# Nanobody mutations at a helix-and-loop site on an acyl carrier protein

This site on a Streptomyces acyl carrier protein posed a problem of mixed chemistry. Nonpolar side chains lay among glutamates and glutamines on its helices, while nearby loops carried arginines. A binder had to cover the greasy surface while accommodating charges of both signs.

Target sequence: MAVFDPSALLALPHDVSVLRALDVGVRAQILESRLCRTLGRALGVPPAHRIPADRPLRVLGVDSLLALHLKQQLERALRVRTVAHDQLREATLAQLAALLAEEVARPQEAAAAGVAGR

Starting nanobody (VHH): QVQLVESGGGLVRTGGSLRLSCAASGSTSGIGWMKWYRQAPGLQREWIATIGRTGNIVYASSVEGRFTGSRENEETVYLYLNNLEPEDTAVYYCEVHNRAEDRNYWGQGTQVTVSS

Predicted complex (target, then binder):
């Protein structure tokens, strides 16, 4: 059973704040790199090989259980909602990283402060 | 609170094409990804595509290559349905999660009917 190690996604307490300050393209590249490393470890890919970022996760061998664990760890580490685990299996790592980069930029305080219920 | 309105459905022959639209209104500043689903009679709702704010799109494998999504702005997405088959007959729905409210919103749907 593969349980993703979230330490590869966020290594420091303020890592999400650093990601938010970056350009969205740079943020997506960082997330993609970290996702490739995390998924490679979970799938047992040899260290000399890189997980391709341009194939859907289902093709890389990510089943429903692994996708559910990945979804849960991403939401915890990045403090965002992500797509359902079966939808996540259809994304490539590049696509997932780009979608998550958008969500990380949306600050909780501003979103919560006055928009709800207006 | 967000209102979603889908449009563009209709009756087409096998092999035909349609363009669906989804327009969000109301308190839309918290909207991130916009998603398309469909539901055929007697079946469970099926996810079709997720469209990010910058236009990055993920498709379900069942429609990849035939359907194309696009996003005009923060409130409006399209779904181009090409090479339609009778199995594509369904009510098509748009869905969003508004992060500011932590709530999901659905439109009432638009009917697509593909005849032989």
């Amino acid at each position: 059973m593969a349980v993703f190690d979230p330490s590869a996604l966020l290594a420091l307490p303020h890592d999400v704040s650093v990601l938010r300050a970056l350009d969205v393209g740079v943020r997506a590249q960082i997330l993609e790199s970290r996702l490739c490393r995390t998924l490679g470890r979970a799938l047992g890919v040899p260290p000399a090989h890189r997980i391709p970022a341009d194939r859907p996760l289902r093709v890389l061998g990510v089943d429903s259980l692994l996708a559910l664990h990945l979804k849960q760890q991403l939401e915890r580490a990045l403090r965002v909602r992500t797509v359902a685990h079966d939808q996540l299996r259809e994304a490539t790592l590049a696509q997932l990283a780009a979608l998550l980069a958008e969500e990380v930029a949306r600050p909780q305080e501003a979103a919560a402060a006055g928009v709800a219920g207006r | 609170q967000v209102q979603l309105v889908e449009s563009g459905g209709g009756l087409v022959r096998t092999g035909g094409s349609l363009r669906l639209s989804c327009a969000a209104s109301g308190s839309t500043s918290g909207i991130g990804w916009m998603k398309w689903y469909r539901q055929a009679p007697g079946l469970q709702r099926e996810w079709i595509a997720t469209i990010g704010r910058t236009g990055n799109i993920v498709y379900a494998s069942s429609v990849e290559g035939r359907f194309t999504g696009s996003r005009e702005n923060e409130e409006t997405v399209y779904l181009y349905l090409n090479n339609l088959e009778p199995e594509d007959t369904a009510v098509y729905y748009c869905e969003v999660h508004n992060r500011a409210e932590d709530r999901n919103y659905w439109g009432q749907g638009t009917q697509v009917t593909v005849s032989s």

All structures and binding effects described here were computed, and none was tested by experiment. Numbering is sequential along each chain and follows no antibody scheme. Residues belong to the binder unless identified as the target's.

In the starting model, W33 of CDR1 rested against the target's R81, T82, V83, L99 and E103. CDR2 ran along the helix bearing target Q95 and E102, framework residues Y37 and W47 met target Q87, and CDR3 reached the loop arginines. Each new design was built from the running best and compared with it.

## 1. R99F

R99F, in CDR3, came out far behind the starting design in the prediction. The arginine had formed a salt bridge with target E103 and hydrogen bonds to the backbone of target E103 and R106. Phenylalanine removed a positive charge close to target R106, but could supply none of those bonds. That may explain why the model found no reliable binding arrangement.

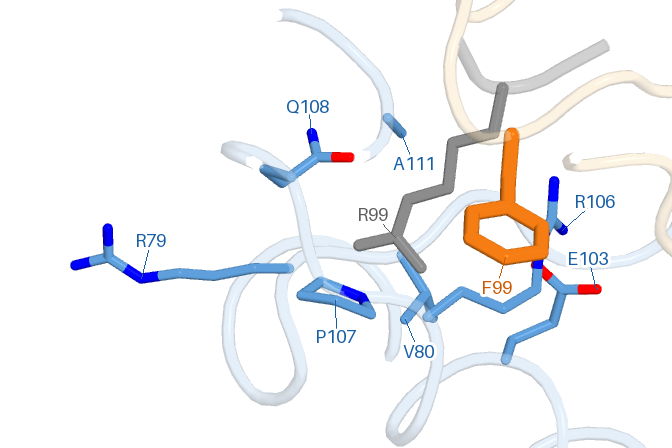
R99F is overlaid on the earlier pose near target E103, R106 and Q108, with the old side chain gray, the new one orange and target residues blue. Throughout, dashed lines are the polar contacts of just the one model drawn; a bond that most other predictions lack is treated as absent in the text.

## 2. N104D

With N104D in CDR3, the design came out ahead in the prediction and became the running best. Asparagine had made no lasting contact, whereas aspartate formed a salt bridge with target R81, replacing the one from D102. The backbone of I31 also gained a hydrogen bond to target R106. Position 104 may have offered a better approach to R81 on the target's loop.

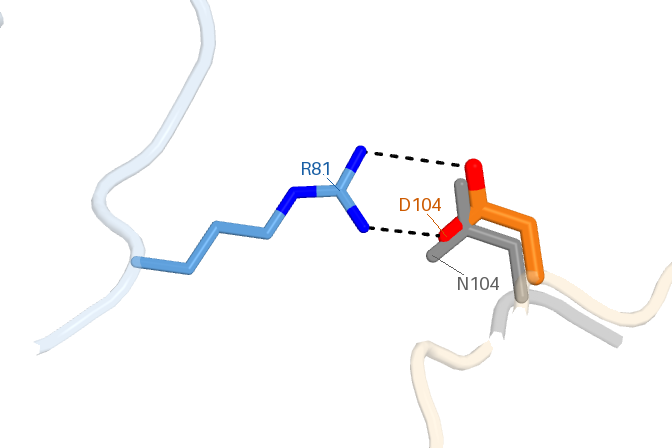
N104D is shown with target R81.

## 3. W33R and N56R

Combining W33R in CDR1 with N56R in CDR2 left the design far behind in the prediction. W33 had covered target V83, L99 and their neighbors, while N56 had grazed target A98, L99 and E102. No dependable complex emerged. Arginines probably suited this partly nonpolar patch poorly despite the nearby glutamates, though their effects could not be separated.

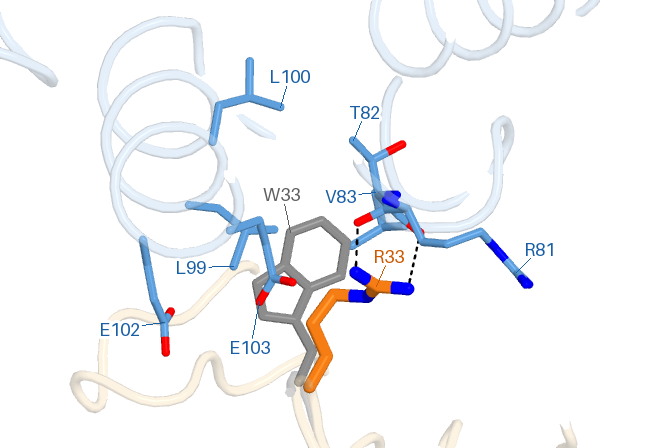
W33R is shown among target R81, T82, V83, L99 and E103.

## 4. A100G

A100G, in CDR3, came out about level in the prediction and was not kept at this point. Alanine had only brushed target A110, and glycine made no persistent contact, suggesting that the methyl group contributed little.

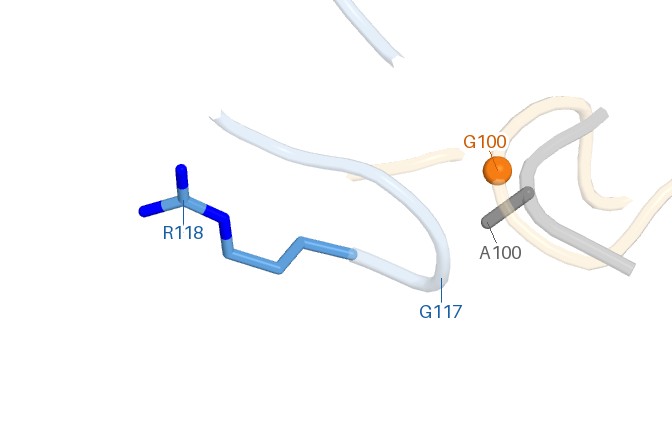
A100G is shown with target G117 and R118.

## 5. I57V

The prediction put I57V, in CDR2, roughly even with the running best, which stayed in place. A glancing contact with target Q95 became a backbone hydrogen bond. W33 gained a hydrogen bond to target E102 and N56 settled against target Q95, but I31 lost its bond to target R106. These changes apparently balanced out.

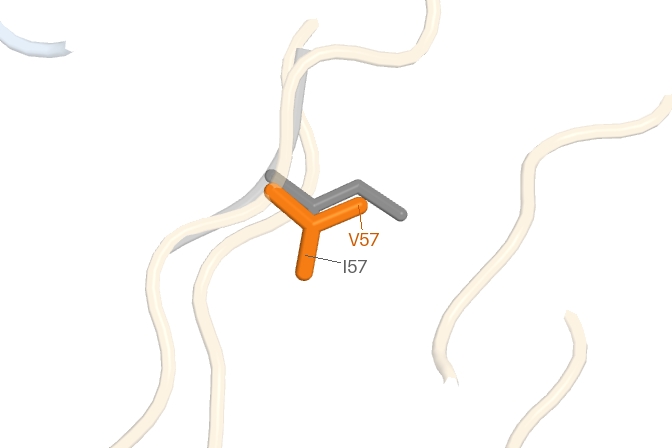
I57V is shown with no target residue near enough to draw.

## 6. I57L

I57L came out behind in the prediction. Like valine, leucine made the backbone hydrogen bond to target Q95, and I31 again lost its bond to target R106. The contacts at position 57 did not explain why leucine fared worse.

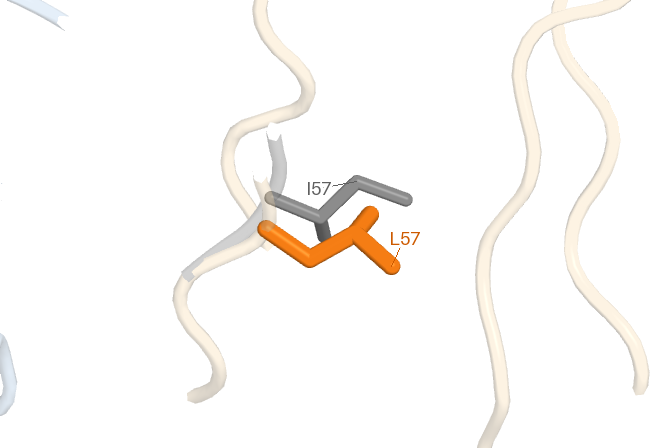
I57L is shown without target residues, none being close enough.

## 7. V58Y and R99W

The design carrying V58Y in CDR2 and R99W in CDR3 fell far behind in the prediction. V58 had nestled against target E90, A91 and Q95, and R99 had bonded to target E103 and R106. With aromatic rings at both positions, the binder could not be placed with confidence. Losing arginine might have sufficed, as with R99F, so the effect of tyrosine remained unknown.

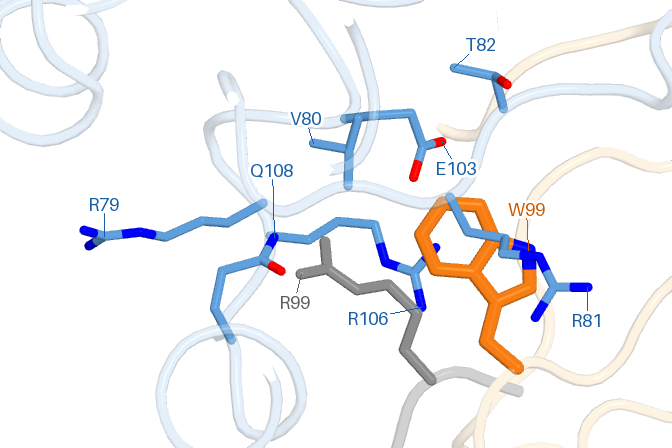
R99W is shown near target R81, E103, R106 and Q108.

## 8. R99I and D104A

Together, the CDR3 mutations R99I and D104A came out far behind in the prediction. Isoleucine still lay against target E103 and R106, but without arginine's hydrogen bonds or salt bridge, and alanine gave up the salt bridge to target R81. R53 gained packing against target E102. The lost polar contacts plausibly outweighed that gain, although neither mutation was tried alone.

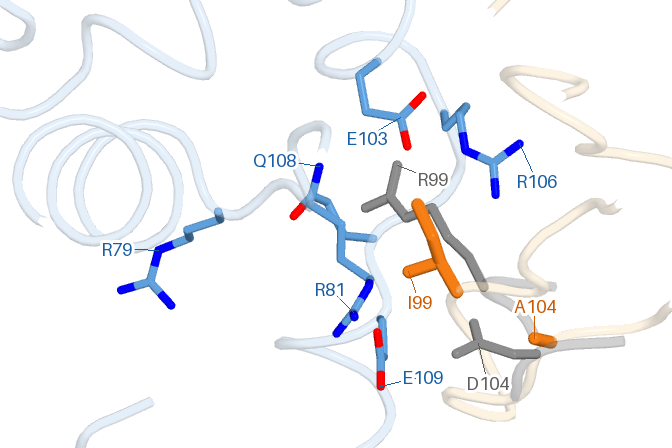
R99I and D104A are shown with target R81, E103 and R106.

## 9. G32W and R99Y

G32W in CDR1, paired with R99Y, also landed far behind in the prediction. G32 had sat at the edge of contact with target E103 and R106, the residues that R99 bonded to. The model gave no trustworthy placement. Crowding by tryptophan, loss of arginine's bonds, or both could have been responsible.

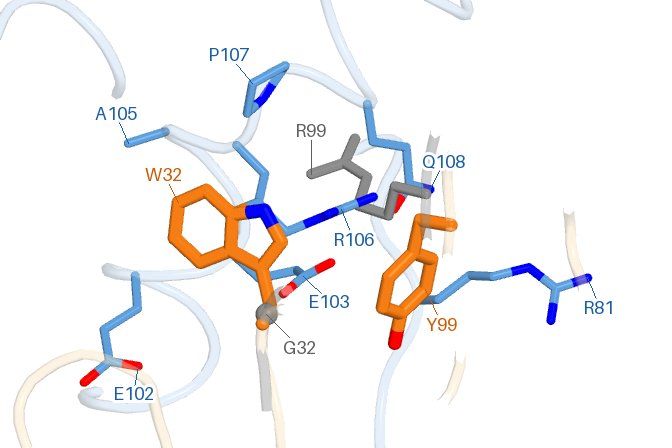
R99Y and G32W are shown near target E102, E103 and R106.

## 10. S29N

S29N, in CDR1, made little difference in the prediction and was not carried forward. Serine had skimmed target R106, and asparagine found no steady partner, consistent with a peripheral position. Elsewhere, R99 came near the like charge of target R20.

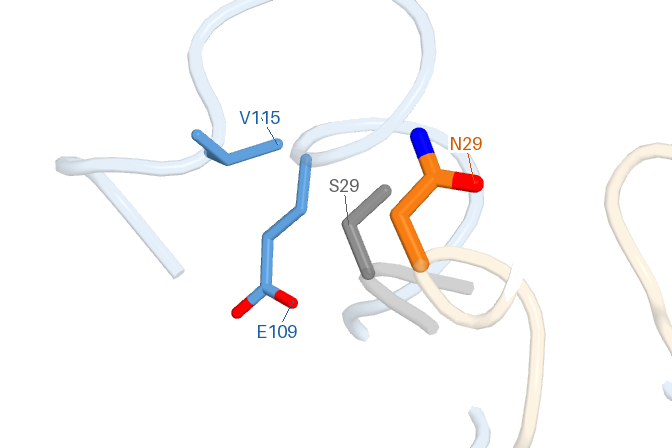
S29N is shown with target E109 and V115.

## 11. W33P and H97R

The prediction placed W33P with the CDR3 mutation H97R far behind the running best. Both original rings had leaned on target R81, and H97 had also hydrogen-bonded to it. No convincing complex was obtained. Proline removed tryptophan's broad surface, while arginine may have repelled target R81, but the share of each was unresolved.

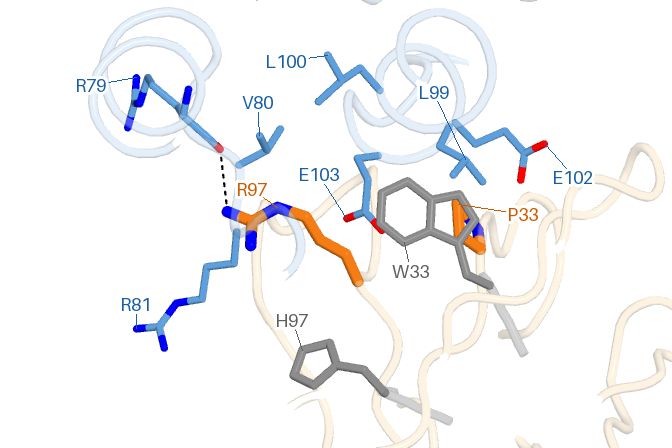
W33P and H97R are shown with target R81, L99 and E103.

## 12. I31E and V58M

I31E in CDR1 plus V58M came out far behind in the prediction. At position 31, the backbone hydrogen bond to target R106 faded to a marginal contact. Methionine kept valine's contact with target A91 but exchanged target E90 and Q95 for target V83 and L99. Either the new charge or the longer side chain could have disturbed the fit.

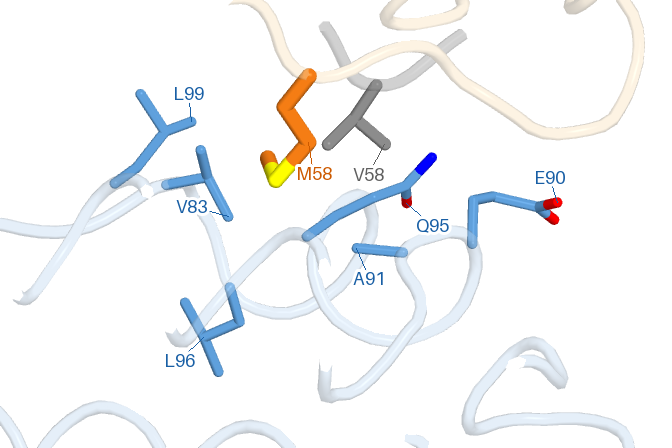
V58M is shown among target V83, E90, A91, Q95 and L99.

## 13. G52T and Y59T

Making both G52T and Y59T in CDR2 put the design far behind in the prediction. G52 had lightly touched target L99 and E102, as Y59 had target E90, and afterward the binder's position was uncertain. Such faint contacts did not explain the drop. A change in loop shape from either mutation was one possibility.

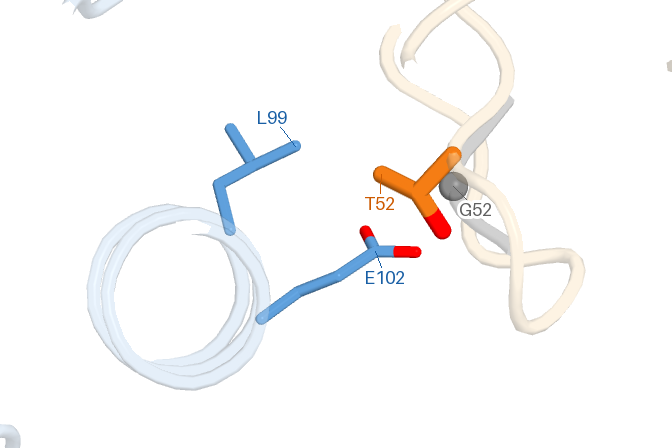
G52T is shown beside target L99 and E102.

## 14. T50Q and D104W

T50Q in CDR2, combined with D104W, finished far behind in the prediction. T50 had just reached target V83 and Q87, while D104 had paired with target R81. The model could not settle on a binding arrangement. Both replacements added bulk and tryptophan could not form the salt bridge, leaving several possible causes.

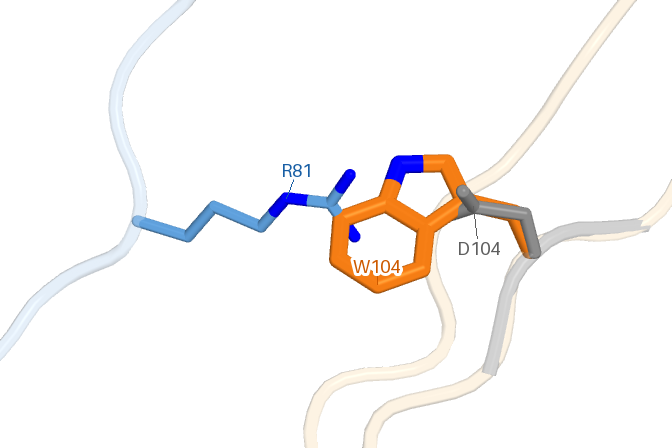
D104W is overlaid on the earlier pose beside target R81.

## 15. V58L

V58L came out neither clearly ahead nor behind in the prediction, so valine stayed. Leucine kept the packing against target A91 but lost it against target E90 and Q95. The position appeared to tolerate a slightly larger aliphatic side chain without benefiting from it.

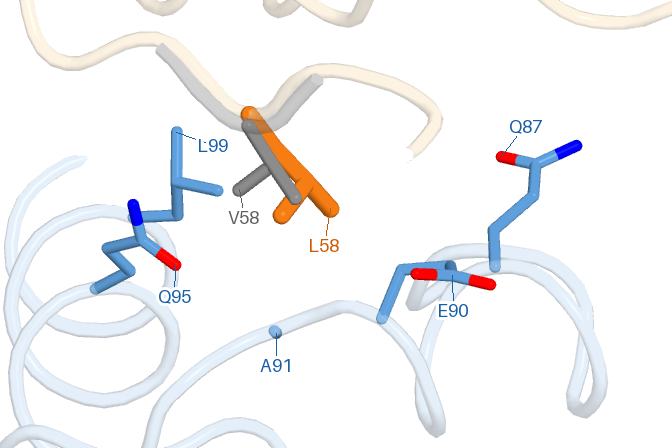
V58L is shown near target E90, A91 and Q95.

## 16. D104Q

In the prediction, D104Q roughly matched the running best, and aspartate was retained. Glutamine made no lasting contact, but D102 resumed its salt bridge with target R81, which may have compensated. The starting design had that same arrangement, however, so the contacts did not explain why glutamine kept pace when asparagine had not.

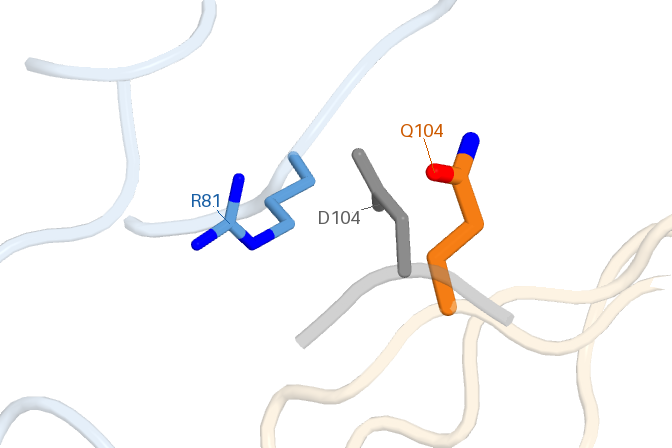
D104Q is shown with target R81.

## 17. G32A

G32A came out far behind in the prediction. Glycine had made only slight contact with target E103 and R106, yet adding a methyl group left no reliably modeled complex. CDR1 probably needed either the empty space or a backbone conformation that favors glycine.

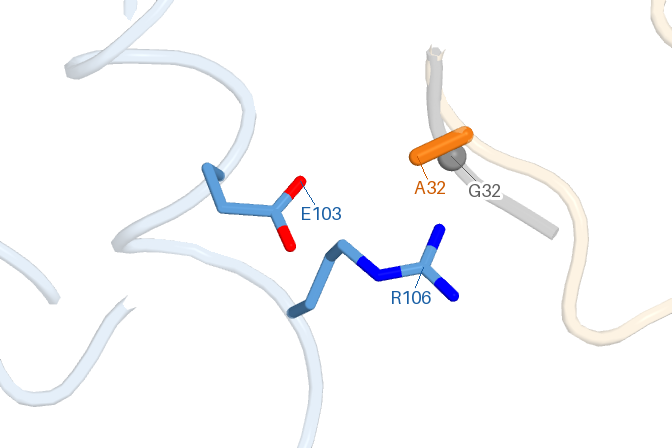
G32A is shown beside target E103 and R106.

## 18. S29N and G52L

With S29N and G52L, the design dropped far behind in the prediction. N29 brushed target A112, and leucine pressed against target A98 and L99, where glycine had hardly met the helix. R53 and R99 gained packing too, but G30 lost its backbone hydrogen bond to target R106. Because S29N alone had been neutral, G52L was the likelier cause, perhaps because its bulk shifted the binder's seating.

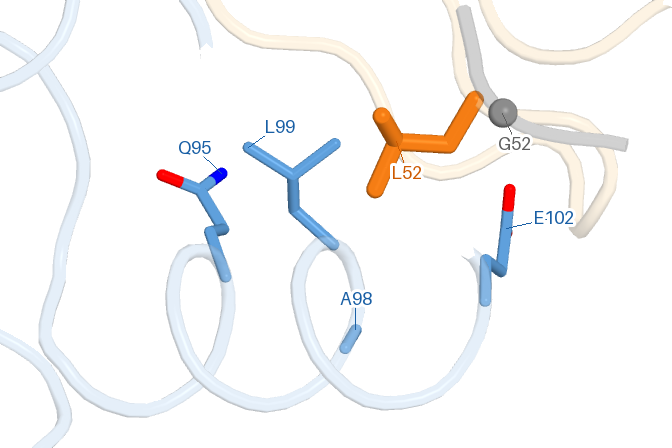
G52L is shown with target Q95, A98, L99 and E102.

## 19. N56V and A100G

N56V with A100G came out far ahead in the prediction and became the running best. Asparagine had only skirted target A98, L99 and E102, whereas valine fitted against target Q95, A98 and L99. T50 also gained packing against target L99, G100 grazed target E109, and I31 lost its bond to target R106. Since A100G alone had changed little, N56V probably drove the gain by giving the helix's alanine and leucine a compact nonpolar partner.

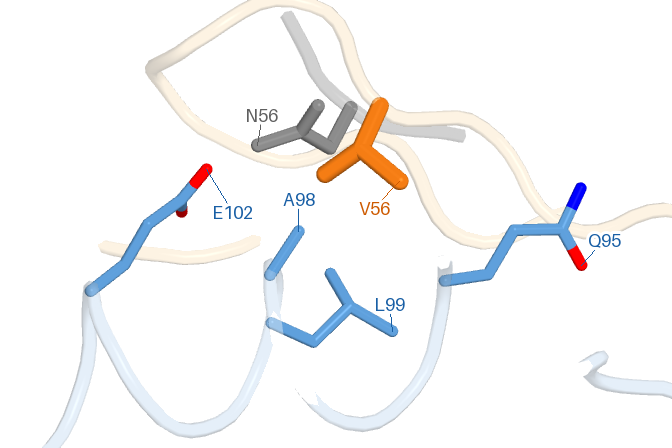
N56V is shown with target Q95, A98, L99 and E102.

## The resulting design

The best design overall carried N56V, A100G and N104D. It came out far ahead of the start in the prediction, with a confidently modeled interface.

Final sequence: QVQLVESGGGLVRTGGSLRLSCAASGSTSGIGWMKWYRQAPGLQREWIATIGRTGVIVYASSVEGRFTGSRENEETVYLYLNNLEPEDTAVYYCEVHNRGEDRDYWGQGTQVTVSS

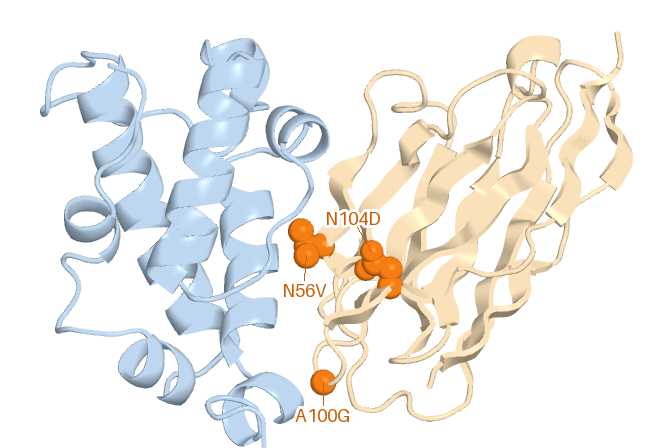
The whole final complex is shown with the target pale blue, the binder pale orange and the side chains changed from the start as orange spheres.

## What this target wants from a binder

The predictions favored nonpolar cover around target V83, A91, A98 and L99, supplied by a broad aromatic at W33, a compact valine at 56, and valine or leucine at 58. Hydrogen bonds bordered that patch in the final model: Y37 and T50 to target Q87, the I57 backbone to target Q95, and T54 and the R53 backbone to target E102. W47 rested against target Q87 and E90. Most of these contacts, including those of W33, were never tested in isolation.

Near target R81, the predictions favored aspartate at 104 alongside H97, although glutamine did about as well when D102 supplied the salt bridge. At binder position 99 they favored arginine, despite nearby target R106. Every design with an aromatic or isoleucine there fell far behind, though only phenylalanine was tried alone. In the final model R99 packed against target E103 without the earlier salt bridge, so charge pairing may not have been the whole reason.

The predictions argued against replacing G32, even with alanine, and probably against replacing G52. They also disfavored leucine at 57 and both combinations that removed W33. Added contact was not enough by itself: the favored pattern was a small hydrophobic side chain facing target A98 and L99, with the glycines at 32 and 52 left intact.